The target is a PTS EIIB type-4 domain-containing protein from Enterococcus; the sequence used may cover just one domain.

Target sequence: MSEVVIDPQEYYVWLACENGWNRAVGFKAKIAGIDCSVVMVPIDPIEIVFSDLNSGSRILSLPISILDMIMCDTKEKMLVLMKENAGLAAKKIEYSGIDLVREESRKAKGSFEKKSGPMPDFEKTSVC

Starting minibinder, 68 residues: MKKKKLSKEEEEKLYKEAVKLLKELKKIWKEKYGDDEEKQALANYFKKQLKLFKEAGGINAWYELDLD

Predicted starting complex, target first:
């Protein structure tokens, strides 16, 4: 049962990085029962990155081809691209087991917040 | 999977390449659609993303969820 629901609202989301919490422009999603962020990165390798929303830790990165990028001229096409790639993230979550993913999320969040402080709130980006 | 341990020179090169790619995408879409902002969604998204990465001091290594 591969659930993929992407909130079309763009947010500043948080990623757990060596230097602390890093803000990125991304989207919130529910993928195979896990709350996720979806972030597209325009720096080589150019990727779509699916992360655990609560811990900011990466689940899966997938490459984006130049052709895919050229074809994503509207927000609707961006959301389609994200949804298509989220199927692979859903498969990884299902293969690992949702209980394992949730436990690792809790551990990663606790460990990182001990180092870097609590994750800041999610804020909507400027809509227009 | 991990994106870390890049030198400052390597990070600057990748950032400049990303800016160049963004400019090419915007040029392609401008030629096709003019200044229709709805037709530049990914370019506008990438512009915001690159700004945030520059403000963070470059490309930073992100932690991975341990699912093995």
């Amino acid at each position: 049962m591969s659930e993929v629901v992407i909130d079309p609202q763009e947010y500043y989301v948080w990623l757990a990085c060596e230097n602390g919490w890093n803000r990125a422009v991304g989207f919130k999603a529910k993928i195979a029962g896990i709350d996720c962020s979806v972030v597209m990165v325009p720096i080589d390798p150019i990727e779509i990155v699916f992360s655990d929303l609560n811990s900011g830790s990466r689940i899966l990165s997938l490459p984006i081809s130049i052709l895919d990028m050229i074809m994503c001229d509207t927000k609707e096409k961006m959301l389609v691209l994200m949804k298509e790639n989220a199927g692979l993230a859903a498969k990884k979550i299902e293969y690992s087991g949702i209980d394992l993913v949730r436990e690792e999320s809790r551990k990663a969040k606790g460990s990182f917040e001990k180092k870097s402080g609590p994750m800041p709130d999610f804020e909507k980006t400027s809509v227009c | 999977m991990k994106k870390k341990k890049l030198s400052k020179e390597e990070e600057e090169k990748l950032y400049k390449e990303a800016v160049k790619l963004l400019k090419e995408l915007k040029k392609i879409w401008k030629e096709k659609y003019g200044d229709d902002e709805e037709k530049q969604a990914l370019a506008n998204y990438f512009k915001k993303q690159l700004k945030l990465f520059k403000e963070a001091g470059g490309i930073n290594a992100w932690y991975e969820l341990d699912l093995d």

The site spans target strands around A16, V25, M40 and R58, loops carrying E18, P42 and D73, and neighboring helices. The binder meets it with two helices and a C-terminal loop. All structures and outcomes are computational predictions, not experimental measurements. Each step applies substitutions to the running best, initially the starting binder, and they carry forward only if the variant ranks better.

## Step 1: L14->N/A41->H/L65->W

The ranking barely moves. In binder helix 1, N14 still touches target I43, while H41 in helix 2 loses a backbone hydrogen bond to target D73. In the C-terminal loop, W65 trades packing on target S57 and E104 for C17, F112 and K115, with no evident net benefit.

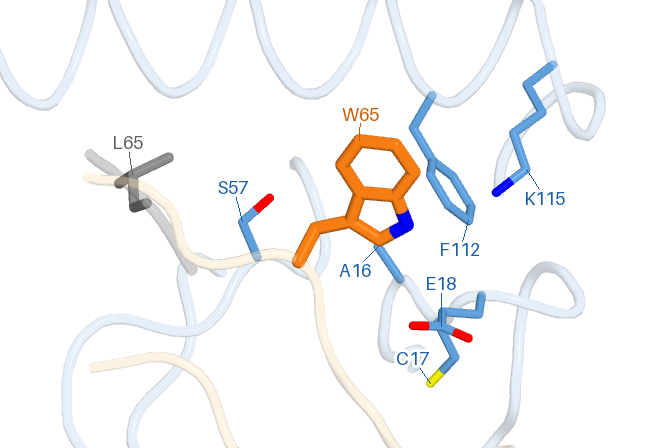
L65->W with the old binder laid onto the new pose, old side chain gray, new orange, and target residues including C17, F112 and K115 blue. Only one of the repeated predictions is pictured each time, with dashes for its possible hydrogen bonds; the description keeps to bonds found in a majority of the models.

## Step 2: L25->I/F46->L/E55->D

This variant ranks level with the running best. Binder I25 keeps target M69 but loses I70, and L46 still lies against target M40 and P42, suggesting that leucine can cover this nonpolar patch. Position 55 has little contact to lose.

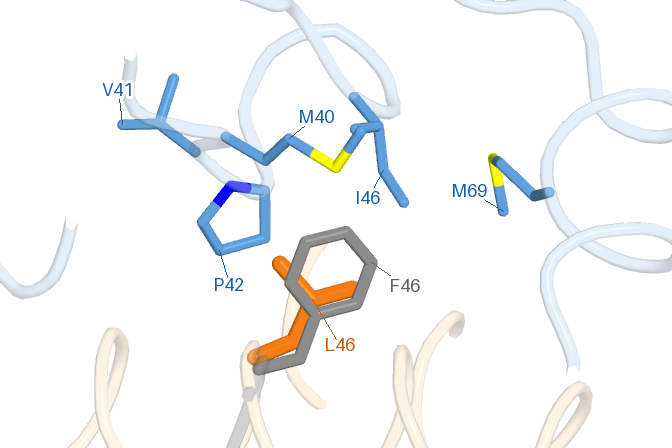
F46->L beside target M40, V41, P42, I46 and M69.

## Step 3: E38->K/A41->G/K48->R

By the model, binding is about as likely as before. Binder G41 gives up side-chain packing but keeps its backbone bond to target D73. R48 preserves the positive charge and the salt bridge to target E10, while K38 finds no lasting partner.

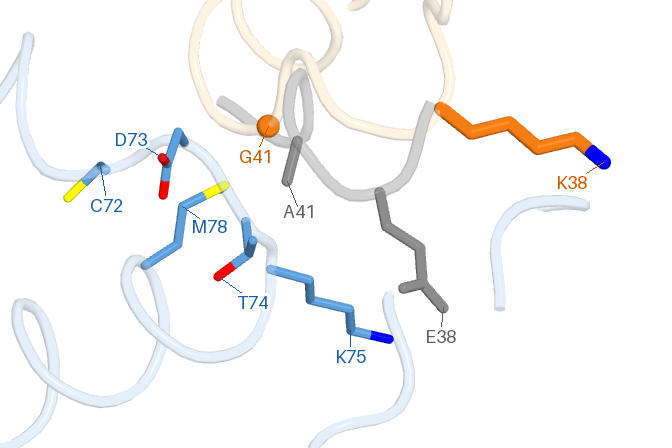
A41->G/E38->K near target D73, T74 and K75.

## Step 4: A61->E

The rank is essentially unchanged. This binder loop position bonds to target E18 backbone to backbone, which glutamate can also do. Bringing the two negative charges together carries no clear cost here.

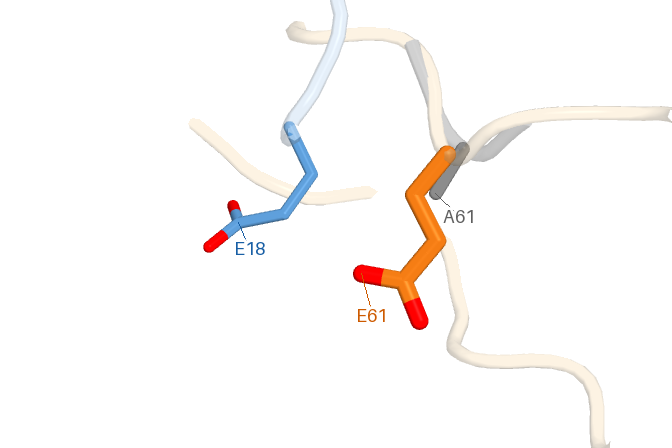
A61->E next to target E18.

## Step 5: K3->E/K48->H/Q49->I

The variant ranks worse, and the model cannot place it reliably. In the running best, binder Q49 hydrogen-bonds to the backbone of target V25 and M40, and K48 pairs with target E10. Isoleucine has no polar side chain and histidine is mostly neutral, so either change could contribute, as could the charge reversal at position 3.

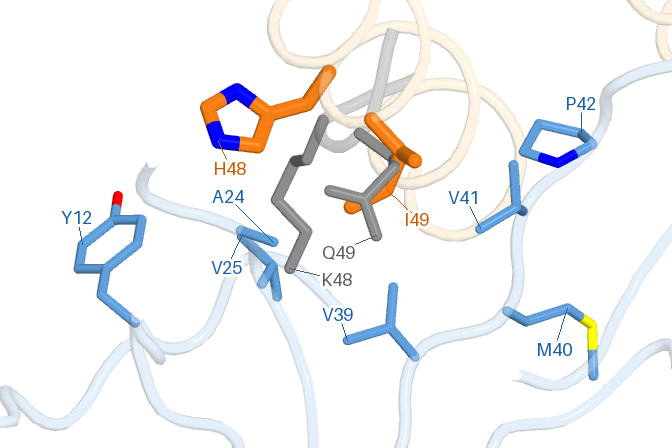
Q49->I/K48->H with target Y12, V25, M40 and nearby residues.

## Step 6: E11->K/W29->A/W62->F

This combination ranks better and becomes the running best. In binder helix 1, K11 forms a salt bridge with target E18, where E11 had no steady partner. A29 gives up the tryptophan's contacts with target I70 and D73. In the loop, F62 keeps the hydrophobic patch of target L15, C17, V41 and V49 and adds R58. The new charge pair is a plausible contributor, but it is not tested alone.

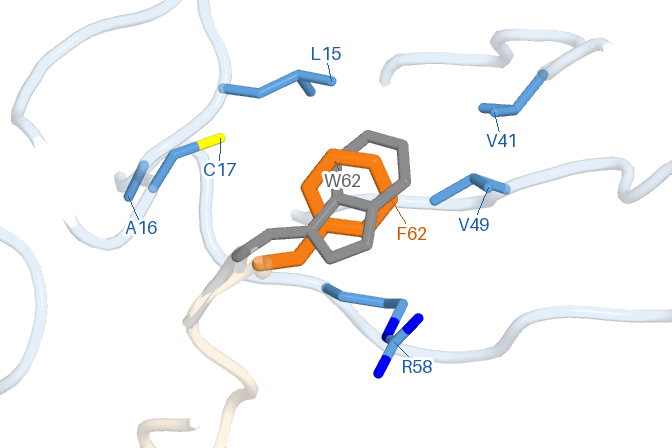
W62->F among target L15, C17, V41, V49 and R58.

## Step 7: Y33->R/F53->I/N60->G

The model finds this design less likely to bind. Binder R33 loses the tyrosine's hydrogen bond to target D73, I53 only grazes target V41, and G60 lacks the amide that bonded to target N19 and N22. The salt bridge from binder K11 also disappears, so the cost may be spread widely.

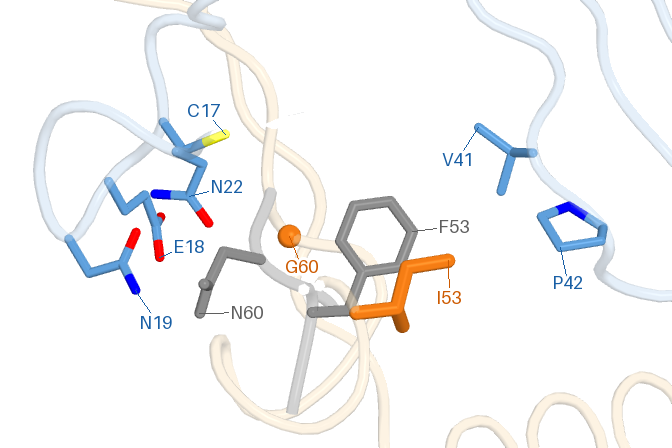
N60->G/F53->I near target N19, N22, V41 and P42.

## Step 8: Y63->H/E64->R/D68->S

These loop substitutions rank worse. Binder H63 keeps its backbone bonds and gains a bond to target S57, but no longer reaches target F112 or K115. R64 replaces a salt bridge to target R58 with a probably repulsive pairing of positive charges. Position 68 has no stable contact in either form.

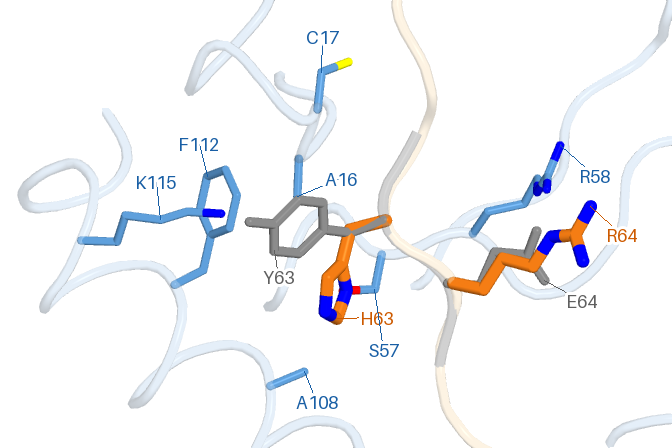
Y63->H/E64->R beside target S57, R58, F112 and K115.

## Step 9: Y33->D/Y45->W/L65->W

The design ranks far worse, with no dependable bound structure. Binder Y45 had hydrogen-bonded to the backbone of target V25 and M40, which bulkier tryptophan, lacking the hydroxyl, may be unable to match. D33 would put an acid near target D73. W65 is tolerated in step 1, making the other two likelier causes, though the background differs.

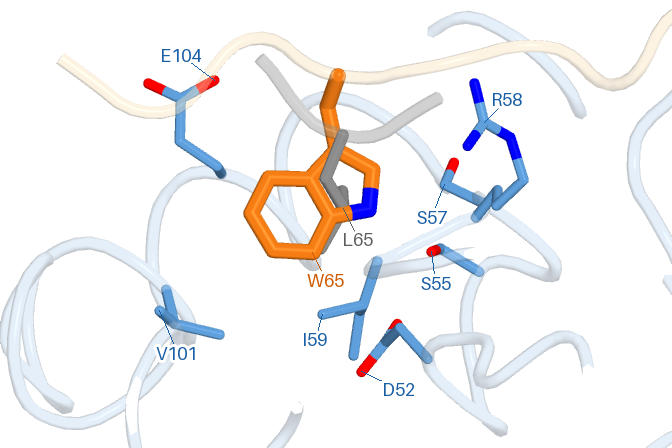
L65->W with target D52, S57, R58 and E104.

## Step 10: L42->G

The ranking holds about steady. Near the start of binder helix 2, glycine gives up packing on target M69 and M78 and makes a backbone hydrogen bond to target C72. A closer backbone approach may offset the missing side chain.

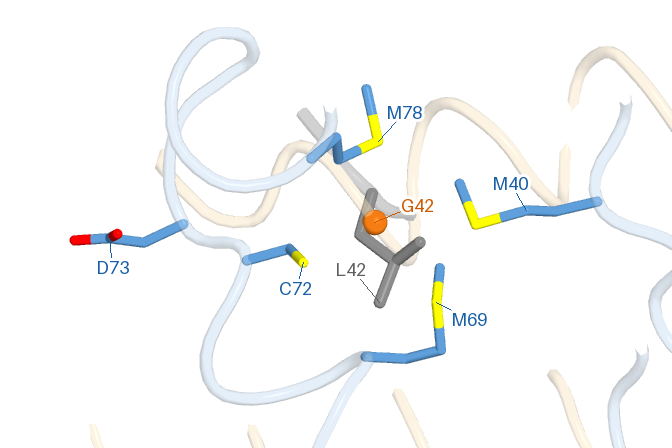
L42->G near target M69, C72 and M78.

## Step 11: K3->I

This single substitution ranks far better and is carried forward. In the binder's N-terminal loop, isoleucine rests against target E18, as lysine did. Elsewhere, binder M1 gains target F112, L14 gains target I43 and L21 gains target I66. The local contact does not explain so large a gain; the binder may settle differently overall.

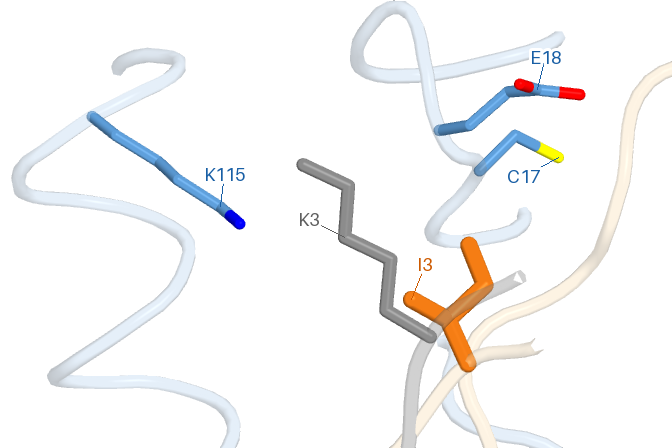
K3->I beside target C17, E18 and K115.

## Step 12: A41->V/L42->G/Q49->N

The result is roughly a tie with the running best. Binder V41 packs against target D73, T74 and M78, and G42 shifts its backbone bond from target D73 to C72. N49 retains the bonds to target V25 and M40, suggesting that a shorter amide can serve.

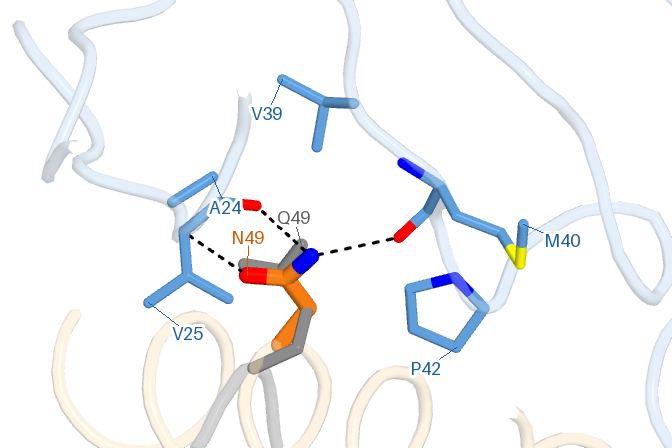
Q49->N against target A24, V25 and M40.

## Step 13: K11->L/A56->T/A61->E

Binding becomes far less likely, by the model. Binder L11 cannot form the salt bridge to target E18, T56 loses a backbone hydrogen bond to target N19, and E61 keeps only its backbone pairing with target E18. Although harmless in step 4, E61 may be harder to accommodate without the positive K11 nearby. The three effects are not separated.

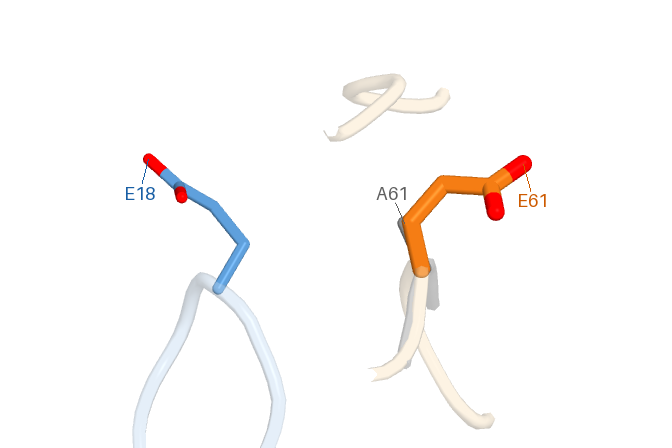
A61->E alongside target E18.

## Step 14: A41->V/L42->V/N60->S

This set ranks worse. Binder V41 makes the same contacts as in step 12, but V42 touches only target M69 and has no backbone bond to the target loop. S60 keeps a hydrogen bond to target N19 and loses the one to N22. Either missing bond could matter.

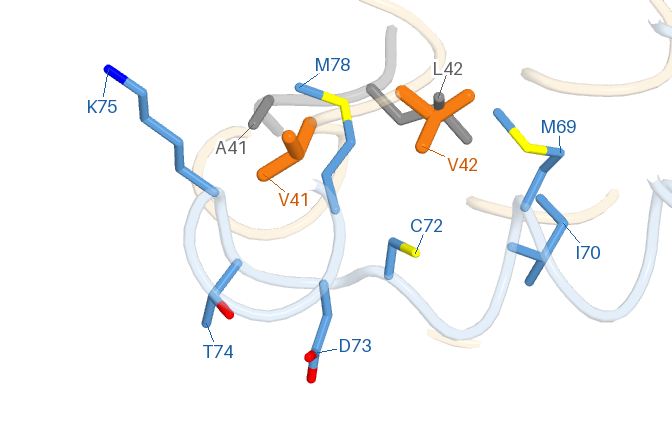
A41->V/L42->V near target M69, D73, T74 and M78.

## Step 15: Y63->T

Threonine ranks worse than tyrosine. Binder T63 keeps the backbone bonds to target A16 and R58, still touches F112, and even adds hydrogen bonds to target A16 and S57. It loses the bond to target K115, as H63 does in step 8, which suggests that tyrosine's long reach matters.

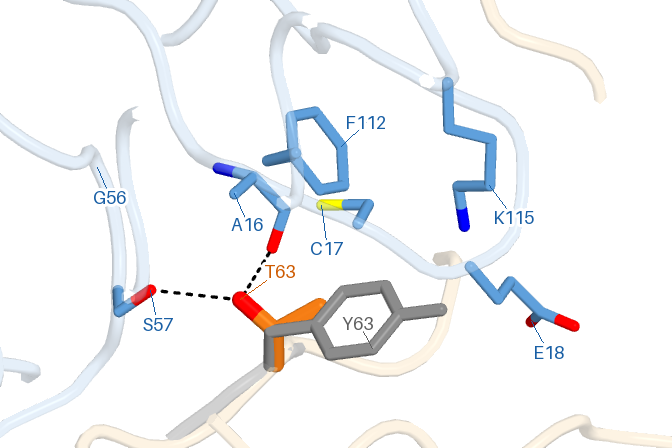
Y63->T among target A16, S57, F112 and K115.

## Step 16: A41->V/L42->G/A43->V

The model rates this variant more likely to bind, and it becomes the running best. Binder V41 contacts target D73, T74 and C128, G42 bonds to the backbone of target C72, and L25 gains target M69 and I70. V43 only brushes target I70. Step 12 shares the first two substitutions and ties, so the difference presumably lies in adding V43, keeping Q49, or both.

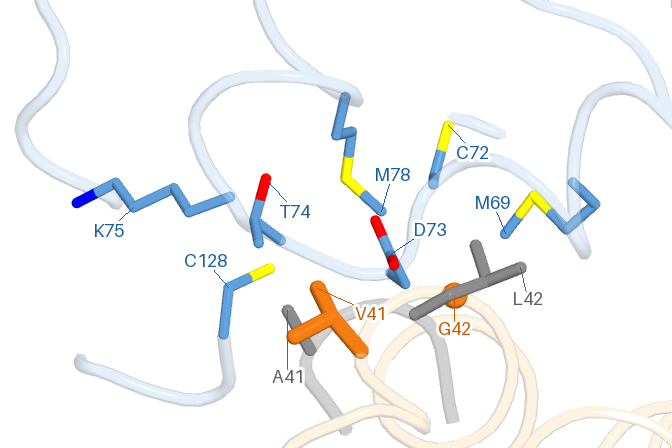
A41->V/L42->G beside target C72, D73, T74 and C128.

## Step 17: L6->V/L52->A/I59->V

Shortening these three side chains gives a worse rank. Binder A52 loses target Y12 and scarcely reaches R23 and A24, while V59 draws back from target I43. Position 6 stays marginal. Reduced packing at 52 and 59 is the likely cost.

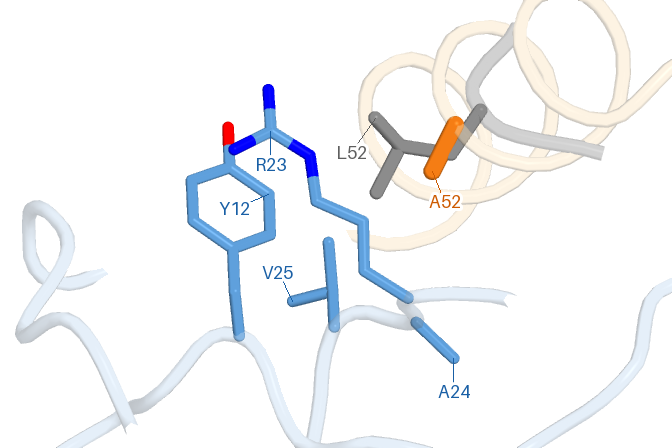
L52->A facing target Y12, R23, A24 and V25.

## The final design

The best design is that of step 16, which ranks far better than the start and carries K3->I/E11->K/W29->A/A41->V/L42->G/A43->V/W62->F.

Final sequence: MKIKKLSKEEKEKLYKEAVKLLKELKKIAKEKYGDDEEKQVGVNYFKKQLKLFKEAGGINAFYELDLD

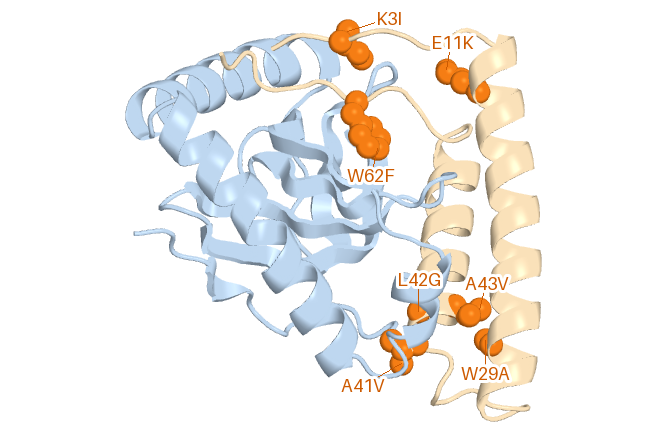
The final complex, target pale blue and binder pale orange, with side chains that differ from the start as orange spheres.

## What this target wants

The predictions favor a binder loop that pairs its backbone with target A16, E18 and R58 through positions 61, 63 and 65. Its preferred side chains are an amide at 60 for target N19 and N22, an aromatic at 62 for the patch around target L15 and V41, tyrosine at 63 to reach target K115, and an acid at 64 opposite target R58.

On helix 2, they favor Y45 and an amide at 49 to bond with the backbone of target V25 and M40, with substantial hydrophobic side chains at 46, 52, 53 and nearby 59. Glycine at 42 suits the backbone at target C72, though it accompanies a gain only when flanked by binder V41 and V43. Toward the N-terminus, isoleucine at 3 has the clearest individual support, and lysine at 11 complements target E18.

The predictions disfavor shortening binder Y63. Grouped substitutions also argue, less specifically, against removing the positive charge at 11, placing one at 64, giving up the hydrogen bonds at 33, 45, 49 or 60, and trimming the packing at 52, 53 and 59.